The target is a DUF2218 domain-containing protein from Pseudomonas, and the binder is an antibody Fv, a pair of heavy-chain and light-chain variable domains.

Target sequence: MQPSRYDAARSRIQAALAPLECHFTNRDSRGTFAFKAIDPQGVIHFESGRIRTAIYCNPTSLHHLLVAARKKLLAQNIELESWDERLTLEMIGQWEKAAKRTRR

Starting binder: VH: EVQLVQSGAEVKKPGESLKISCKGSGYTFTRFLIGWVRQMPGKGLEWMGIIFPDDSYTRYSPSFQGQVTISADKSITTAYLQWSSLKASDTAMYYCARVEDPEGFDYWGQGTLVTVSS VL: DIVMTQTPLSSPVTLGQPASISCRSSQSLLDSDGYTYLSWLQQRPGQPPRLLIYDATYRFSGVPDRFSGSGAGTDFTLKISRVEAEDVGVYYCMQSLQAPFTFGGGTKVEIK

In silico complex, binder last:
Amino acid sequence: MQPSRYDAARSRIQAALAPLECHFTNRDSRGTFAFKAIDPQGVIHFESGRIRTAIYCNPTSLHHLLVAARKKLLAQNIELESWDERLTLEMIGQWEKAAKRTRR
Amino acid sequence: EVQLVQSGAEVKKPGESLKISCKGSGYTFTRFLIGWVRQMPGKGLEWMGIIFPDDSYTRYSPSFQGQVTISADKSITTAYLQWSSLKASDTAMYYCARVEDPEGFDYWGQGTLVTVSS
Amino acid sequence: DIVMTQTPLSSPVTLGQPASISCRSSQSLLDSDGYTYLSWLQQRPGQPPRLLIYDATYRFSGVPDRFSGSGAGTDFTLKISRVEAEDVGVYYCMQSLQAPFTFGGGTKVEIK
Repeated sequence: MQPSRYDAARSRIQAALAPLECHFTNRDSRGTFAFKAIDPQGVIHFESGRIRTAIYCNPTSLHHLLVAARKKLLAQNIELESWDERLTLEMIGQWEKAAKRTRR
Repeated sequence: EVQLVQSGAEVKKPGESLKISCKGSGYTFTRFLIGWVRQMPGKGLEWMGIIFPDDSYTRYSPSFQGQVTISADKSITTAYLQWSSLKASDTAMYYCARVEDPEGFDYWGQGTLVTVSS
Repeated sequence: DIVMTQTPLSSPVTLGQPASISCRSSQSLLDSDGYTYLSWLQQRPGQPPRLLIYDATYRFSGVPDRFSGSGAGTDFTLKISRVEAEDVGVYYCMQSLQAPFTFGGGTKVEIK
């Protein structure tokens, strides 16, 4: 069974910010969610703000959000696991077909 | 050329079931929520609920919870509004609309008139 | 629920003159993301609603520049600088900050 774009987005967020634990809000009436990245002592090191469906359903947009989050955490001297998420040509192709008529 | 095309007008009797449709085209259907709005004759607009077609995540207005079912079939880019037992007070125009933040309802269907009378 | 109060109920206007419609929300519509979740809709006679203004002040694609939105927080205004015959209809403000999404009662604009 294929994960939804929502489920996939949360998994990618968690993978990108390891070893911090990500805690996600429920989706609101606009389909948005937010997350916090927390260390084992319960200290919050990153808070995302609300992430819209247009962002988390777009692999490239989500990737850029995670790159920015990692940069912020690394600038605070928070150690993160290695992460080098490369979008596959298949992922990009599938997303581009689905988004073919999306406005800017 | 975003379009939301709704099913045709319905004339029904109290107690009958009904499912009306809203077909989206010209955009990626699974990236946007679809909302349903009721307009009773001569009255204003009332939000009924929304659905995210990608995973069927659904929220209802408290006024409509338990009264209708909102659903979607993303394989045919279509959202639905459904009653199991219509009442005369369900007589209204029903609109679907695409949801986009921060725009709100950016594109609207043409409406489906539902008339429920004995 | 966020209550949206719209005034006036009816706005008869001479062709070519301005019209102004007011909307007040029972709480701020500004979210932490910096957007104000207030939109204005136009419903011409016999037609579905159409989006005019979003984020309180931004004109949606294809909307003539005689339509403008202003306001912040809880007080908002839609202005039509020079009313044309095709502007006849009912105008609604709407909040999409939180469920249930709610609409103002509507303002009927008509040519006198």

The site on the target combines loop residues (S4, the stretch from R27 to T32, R50, R52 and R104) with helical ones (R5, Y6, T53, C57 and R101). Numbering runs sequentially along each chain and follows no antibody convention. All structures and binding effects described here are computed predictions, and none is a measurement. Each design is made from the best one so far, the incumbent, and compared with it.

Light-chain S61→T, in CDR-L2, produces predicted binding about equivalent to that of the starting binder. Threonine keeps the hydroxyl and adds a methyl group. Neither version can be placed reliably on the target, so there are no contacts to interpret, and the starting binder remains the incumbent.

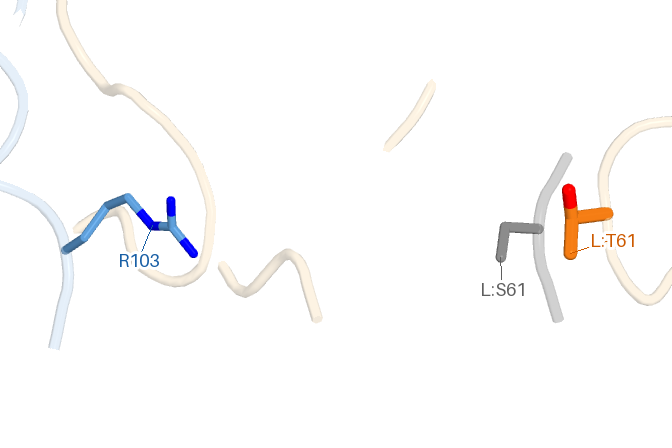
Light-chain S61→T is shown with target R103, with the old side chain in gray, the new one in orange and the target in blue. Only one of the repeated predictions is pictured each time, with dashes for its possible hydrogen bonds; some don't hold up in repeat predictions, and the text doesn't count them.

Introduce heavy-chain D54→L, in CDR-H2, and what you get is a decline in predicted binding. A negative charge gives way to a hydrophobic side chain. The binding arrangement is uncertain both before and after, so no particular contact explains the decline. D54 stays.

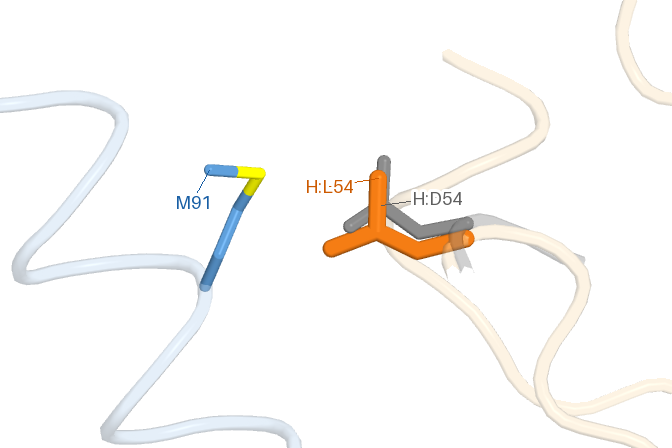
Heavy-chain D54→L is shown with target M91, with the old binder laid onto the new pose.

With heavy-chain R31→D, in CDR-H1, the binder is predicted to hold the target far more firmly. A well-defined complex now appears, in which the new aspartate forms a salt bridge with target R5. The old arginine plausibly faced repulsion from this positive patch, and reversing its charge would turn that into attraction. This design becomes the incumbent.

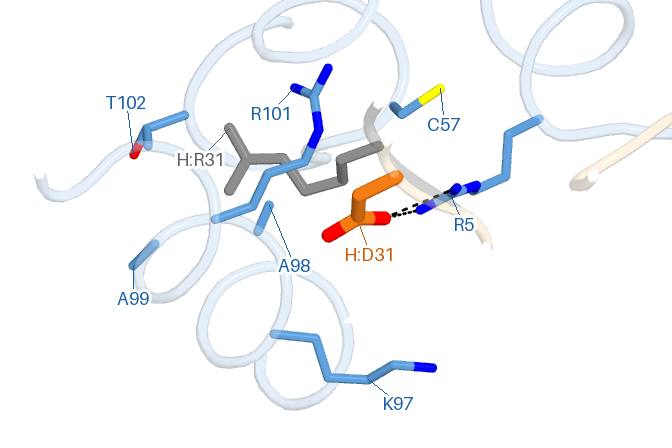
Heavy-chain R31→D is shown among target residues including R5, C57, K97 and R101.

Relative to the incumbent, heavy-chain F52→R in CDR-H2 together with light-chain S96→K in CDR-L3 greatly weakens the modelled association. Beforehand, the phenylalanine rests against target T53 and C57, while the serine only grazes target R30. Afterward, the binder has no reliable placement. Both changes add positive charge near target arginines, and one also removes an aromatic contact, so either could be responsible. Neither is kept.

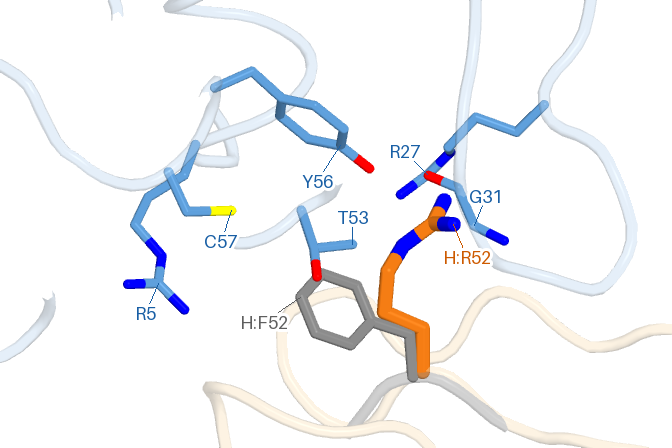
Heavy-chain F52→R is laid onto the earlier pose, with target R5, R27, T53 and C57 among the residues drawn.

Pairing heavy-chain F32→T in CDR-H1 with heavy-chain D54→Y brings a large predicted loss in complex formation. In the incumbent, the phenylalanine lies against target R101 and the aspartate forms a salt bridge with target R5. Threonine offers less packing surface, tyrosine carries no charge, and the variant has no dependable pose. The two effects cannot be separated here, and both changes are dropped.

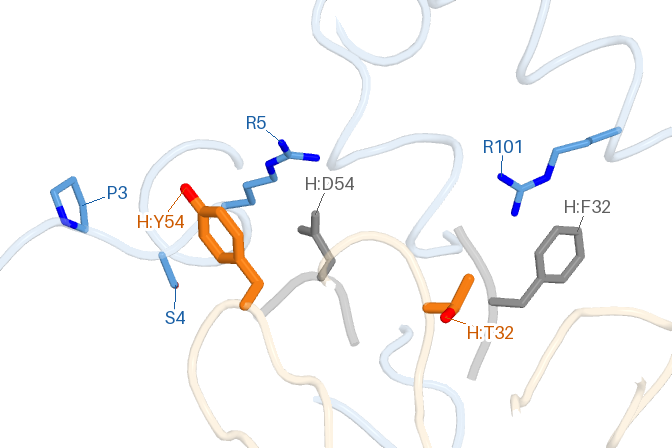
Heavy-chain F32→T and D54→Y are shown with target P3, S4, R5 and R101.

Heavy-chain D54→I alone, when compared with the incumbent, produces far looser predicted binding. Isoleucine cannot replace the salt bridge to target R5, and the complex again becomes ill-defined. Leucine, tyrosine and isoleucine at this position have all appeared in poorer designs, which suggests that the carboxylate itself matters. D54 is retained.

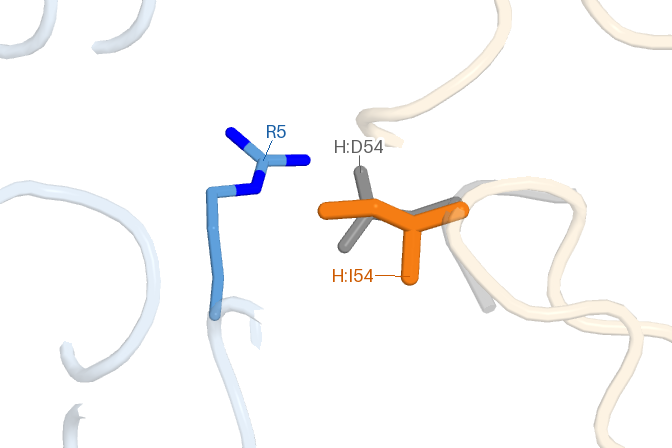
Heavy-chain D54→I is shown beside target R5, with the variant laid onto the earlier pose.

Introduce light-chain S96→Y and the result is a large improvement in predicted binding. The contacts do not explain it. Tyrosine, like serine, only brushes target R30, and elsewhere packing is lost between heavy-chain W47 and target S29 and between heavy-chain D101 and target R30. Light-chain Y96 joins heavy-chain D31 in the new incumbent.

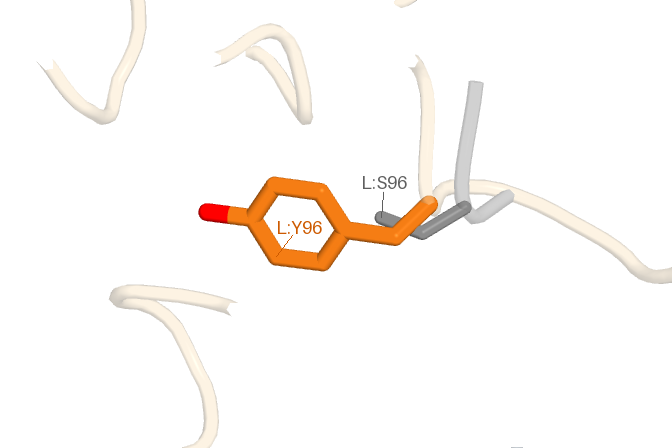
Light-chain S96→Y is shown with no target residue close enough to be drawn.

With light-chain Y35→F, in CDR-L1, the binder is expected to hold the target about as firmly as before. The tyrosine lies against target R52, whereas the phenylalanine meets target R103. Either ring can offer a flat face to an arginine, which may be why the hydroxyl seems dispensable. The incumbent keeps its tyrosine.

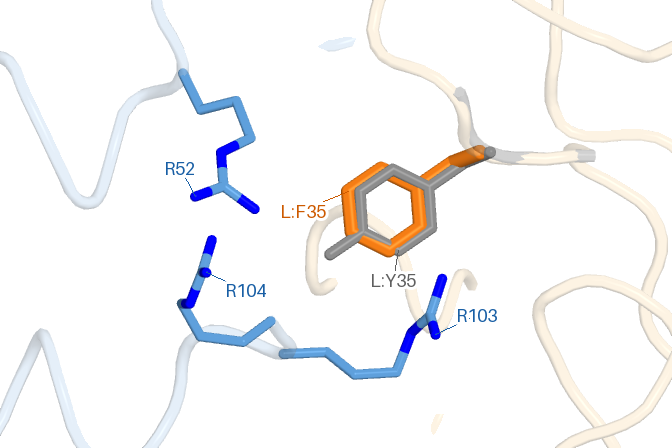
Light-chain Y35→F is shown with target R52, R103 and R104.

Relative to the incumbent, heavy-chain D55→E and Y57→E, both in CDR-H2, greatly weaken the predicted association. Originally, the aspartate touches target S4 and forms a salt bridge with target R27, while the tyrosine lies along target R27 and D28 and hydrogen-bonds to their backbone. In the variant the pose shifts. Heavy-chain E57 takes over the bridge to target R27, and heavy-chain E55 meets target Y6 and pairs with R10, but sits close to the like-charged target D7.

Although some other contacts form, heavy-chain T30 and D54 lose their bonds to target R5. Extra negative charge apparently cannot make up for the lost ring and disturbed geometry, and neither change is carried forward.

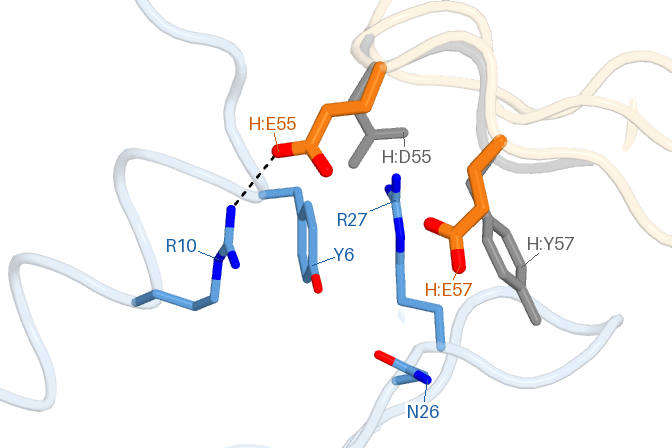
Heavy-chain D55→E and Y57→E are shown with target Y6, R10, N26 and R27, with the old binder laid onto the new pose.

For heavy-chain D31→Y, the computed consequence is a large loss in binding. The salt bridge to target R5 gives way to packing against target R5, C57 and N58, with hydrogen bonds to target T53 and the backbone of C57. The pose shifts, giving heavy-chain F32 and L33 new contacts but breaking the backbone hydrogen bond from heavy-chain T30 to target R5. Since aspartate outperforms both arginine and tyrosine here, charge pairing appears to be worth more than added surface. D31 stays.

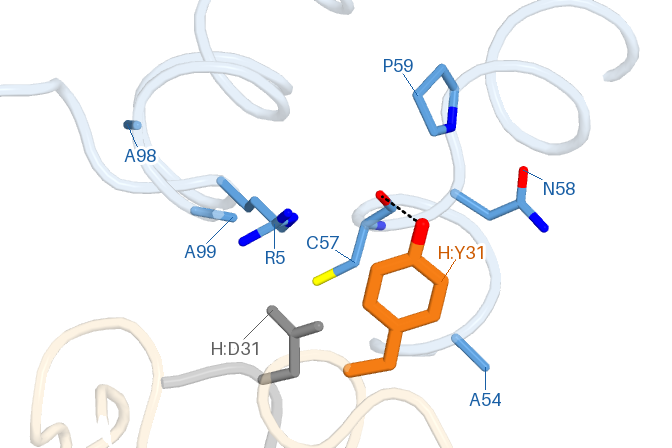
Heavy-chain D31→Y is shown among target residues including R5, A54, C57 and N58.

Heavy-chain F52→N combined with light-chain D31→T, in CDR-L1, produces far looser predicted binding than the incumbent. The pair removes both the ring that rests on target T53 and C57 and the carboxylate that bridges target R30 and R50. No trustworthy pose remains. Either loss could account for the result, and the incumbent stands.

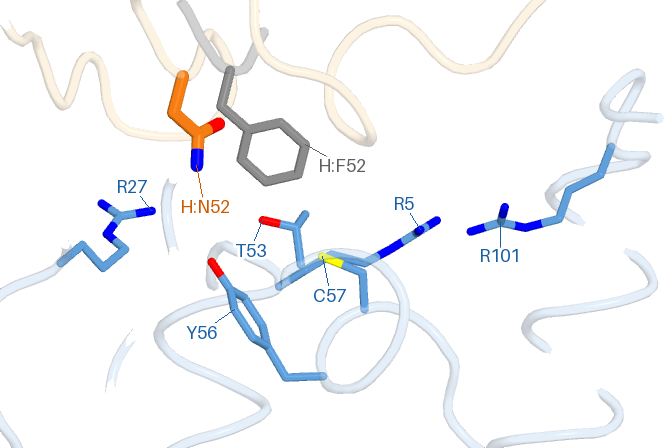
Heavy-chain F52→N is shown among target residues including R27, T53, Y56 and C57.

Introduce heavy-chain V99→F, in CDR-H3, along with light-chain Y96→Q, and you get an improvement in predicted binding. The valine has no lasting contact with the target, but the larger phenylalanine reaches target R30. The glutamine hydrogen-bonds through its own backbone to that same arginine, which the tyrosine only skimmed.

Heavy-chain W47 also regains its contact with target S29, and heavy-chain D101 both lies against target R30 and forms a salt bridge with it. A snugger enclosure of that arginine is a reasonable explanation, though neither change can be credited alone. Both enter the incumbent.

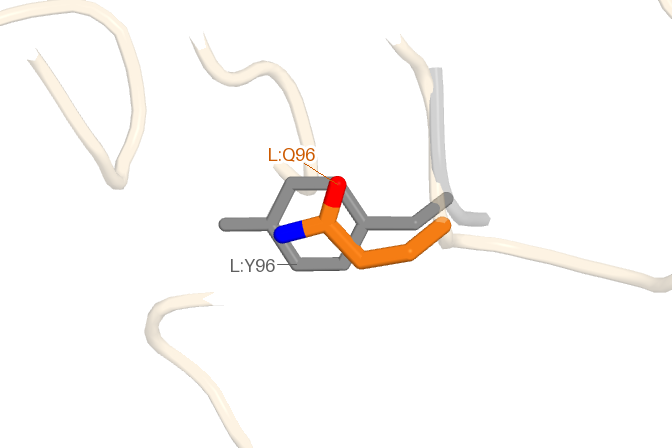
Light-chain Y96→Q is shown with no target residue near enough to appear.

With heavy-chain L33→V, in CDR-H1, the modelled binder holds the target far less firmly. Leucine sits against target R30, while the shorter valine makes only glancing contact with target S29, R30 and G31. Heavy-chain D101 also loses its packing and salt bridge with target R30, and heavy-chain P102 parts from target R52. Both side chains are hydrophobic, so reach and shape probably make the difference. L33 is kept.

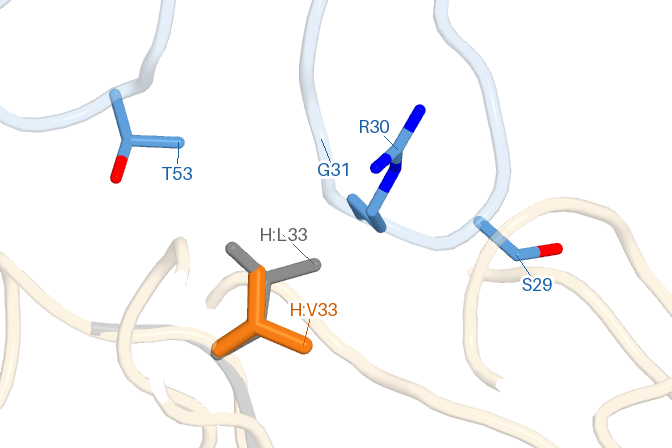
Heavy-chain L33→V is shown with target S29, R30, G31 and T53, with the old binder laid onto the new pose.

Relative to the incumbent, heavy-chain E100→P, in CDR-H3, leaves the predicted association about the same. The glutamate's salt bridge with target R101 disappears, proline makes no consistent contact, and heavy-chain D101 loses its packing against target R30. The bridge may contribute little, or proline may compensate by stiffening the loop. The contacts do not settle which, and E100 remains.

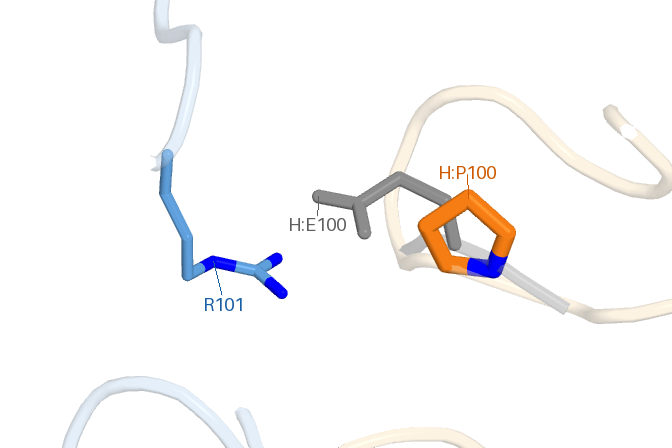
Heavy-chain E100→P is shown with target R101.

The consequence of heavy-chain F32→L for complex formation is a predicted loss. Phenylalanine lies against target R101, whereas leucine finds no stable partner. An aromatic face probably suits the arginine better than a branched aliphatic group does, a reading consistent with the earlier design carrying threonine here. The change is dropped.

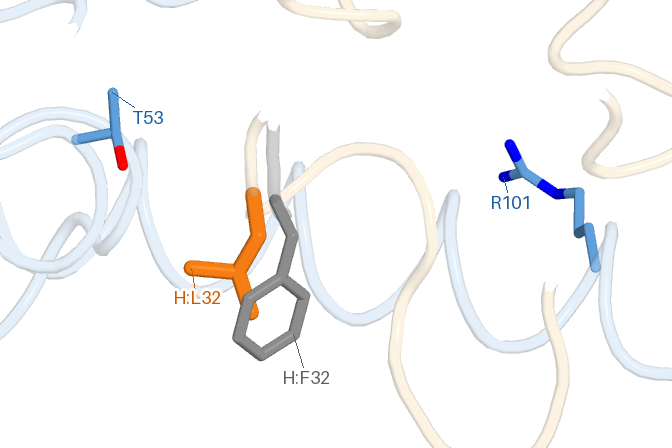
Heavy-chain F32→L is shown with target T53 and R101.

Heavy-chain R59→K in CDR-H2 plus light-chain D55→Y in CDR-L2, when compared with the incumbent, produces looser predicted binding. Lysine preserves the contact with target S29 but lacks the arginine's hydrogen bond to the backbone of target R27. Tyrosine gives up the aspartate's salt bridge to target R104 and gains nothing lasting. Salt bridges also vanish between heavy-chain D101 and target R30, and between light-chain D33 and target R52. The cost cannot be assigned to either change, and neither is kept.

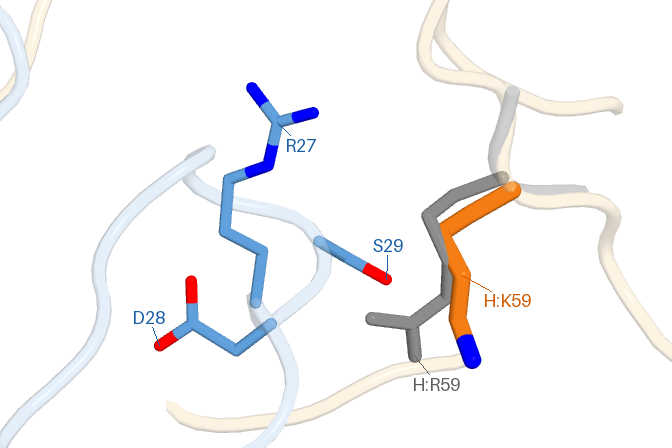
Heavy-chain R59→K is shown with target R27, D28 and S29.

Introduce light-chain Y35→F into the present incumbent and there is essentially no shift in predicted binding. Here the tyrosine rests against target R104, and the phenylalanine touches both target R52 and R104. The backbones of light-chain Q96 and L97 lose their hydrogen bonds to target R30 without an evident net cost. The hydroxyl again looks optional, and the incumbent is unchanged.

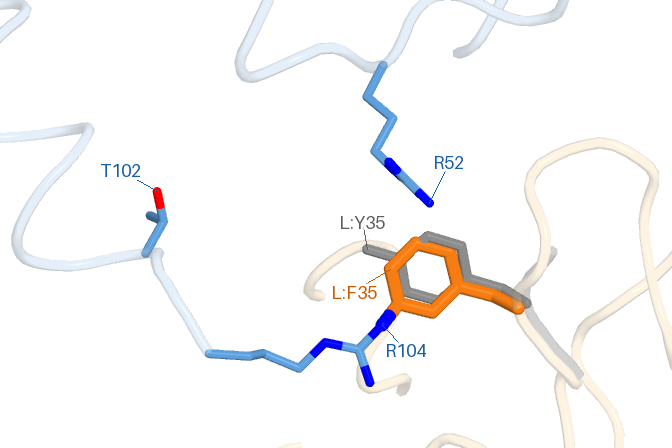
Light-chain Y35→F is shown with target R52, T102 and R104.

The best design overall carries heavy-chain R31→D, heavy-chain V99→F and light-chain S96→Q, the last reached by way of tyrosine. It is predicted to bind far better than the starting binder, and its interface is modelled with confidence.

Best design: VH: EVQLVQSGAEVKKPGESLKISCKGSGYTFTDFLIGWVRQMPGKGLEWMGIIFPDDSYTRYSPSFQGQVTISADKSITTAYLQWSSLKASDTAMYYCARFEDPEGFDYWGQGTLVTVSS VL: DIVMTQTPLSSPVTLGQPASISCRSSQSLLDSDGYTYLSWLQQRPGQPPRLLIYDATYRFSGVPDRFSGSGAGTDFTLKISRVEAEDVGVYYCMQQLQAPFTFGGGTKVEIK

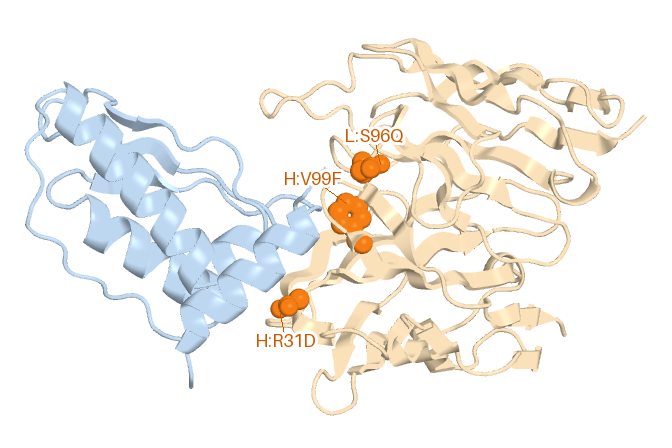
The whole final complex is shown with the target in pale blue, the binder in pale orange and the side chains that differ from the start as orange spheres.

Against this arginine-rich site, the predictions favor well-placed acidic side chains supported by close packing. The clearest case is target R5, which calls for aspartate at heavy-chain positions 31 and 54. Other aspartates extend the pattern: heavy-chain D55 pairs with target R27, heavy-chain D101 with target R30 and R52, and light-chain D31, D33 and D55 with the target's R30, R50, R52 and R104. None of these others is tested alone, so their individual importance is less certain.

Around target R30, the predictions favor the reach of leucine at heavy-chain 33 and the combination of heavy-chain F99 with light-chain Q96. They also favor an aromatic ring at heavy-chain 32 against target R101. Paired changes suggest keeping heavy-chain F52 against target T53 and C57, and heavy-chain Y57 and R59 along the target loop from R27 to S29. There is more freedom at light-chain 35, which accepts phenylalanine, and heavy-chain 100, which accepts proline.

The predictions argue against adding positive charge near the target's arginines, removing the acids that meet target R5, and shrinking the packing side chains at heavy-chain 32 and 33. Extra acids or extra contacts are not enough in themselves: the designs that gain them while shifting the pose and giving up bonds to target R5 are predicted to bind far less well.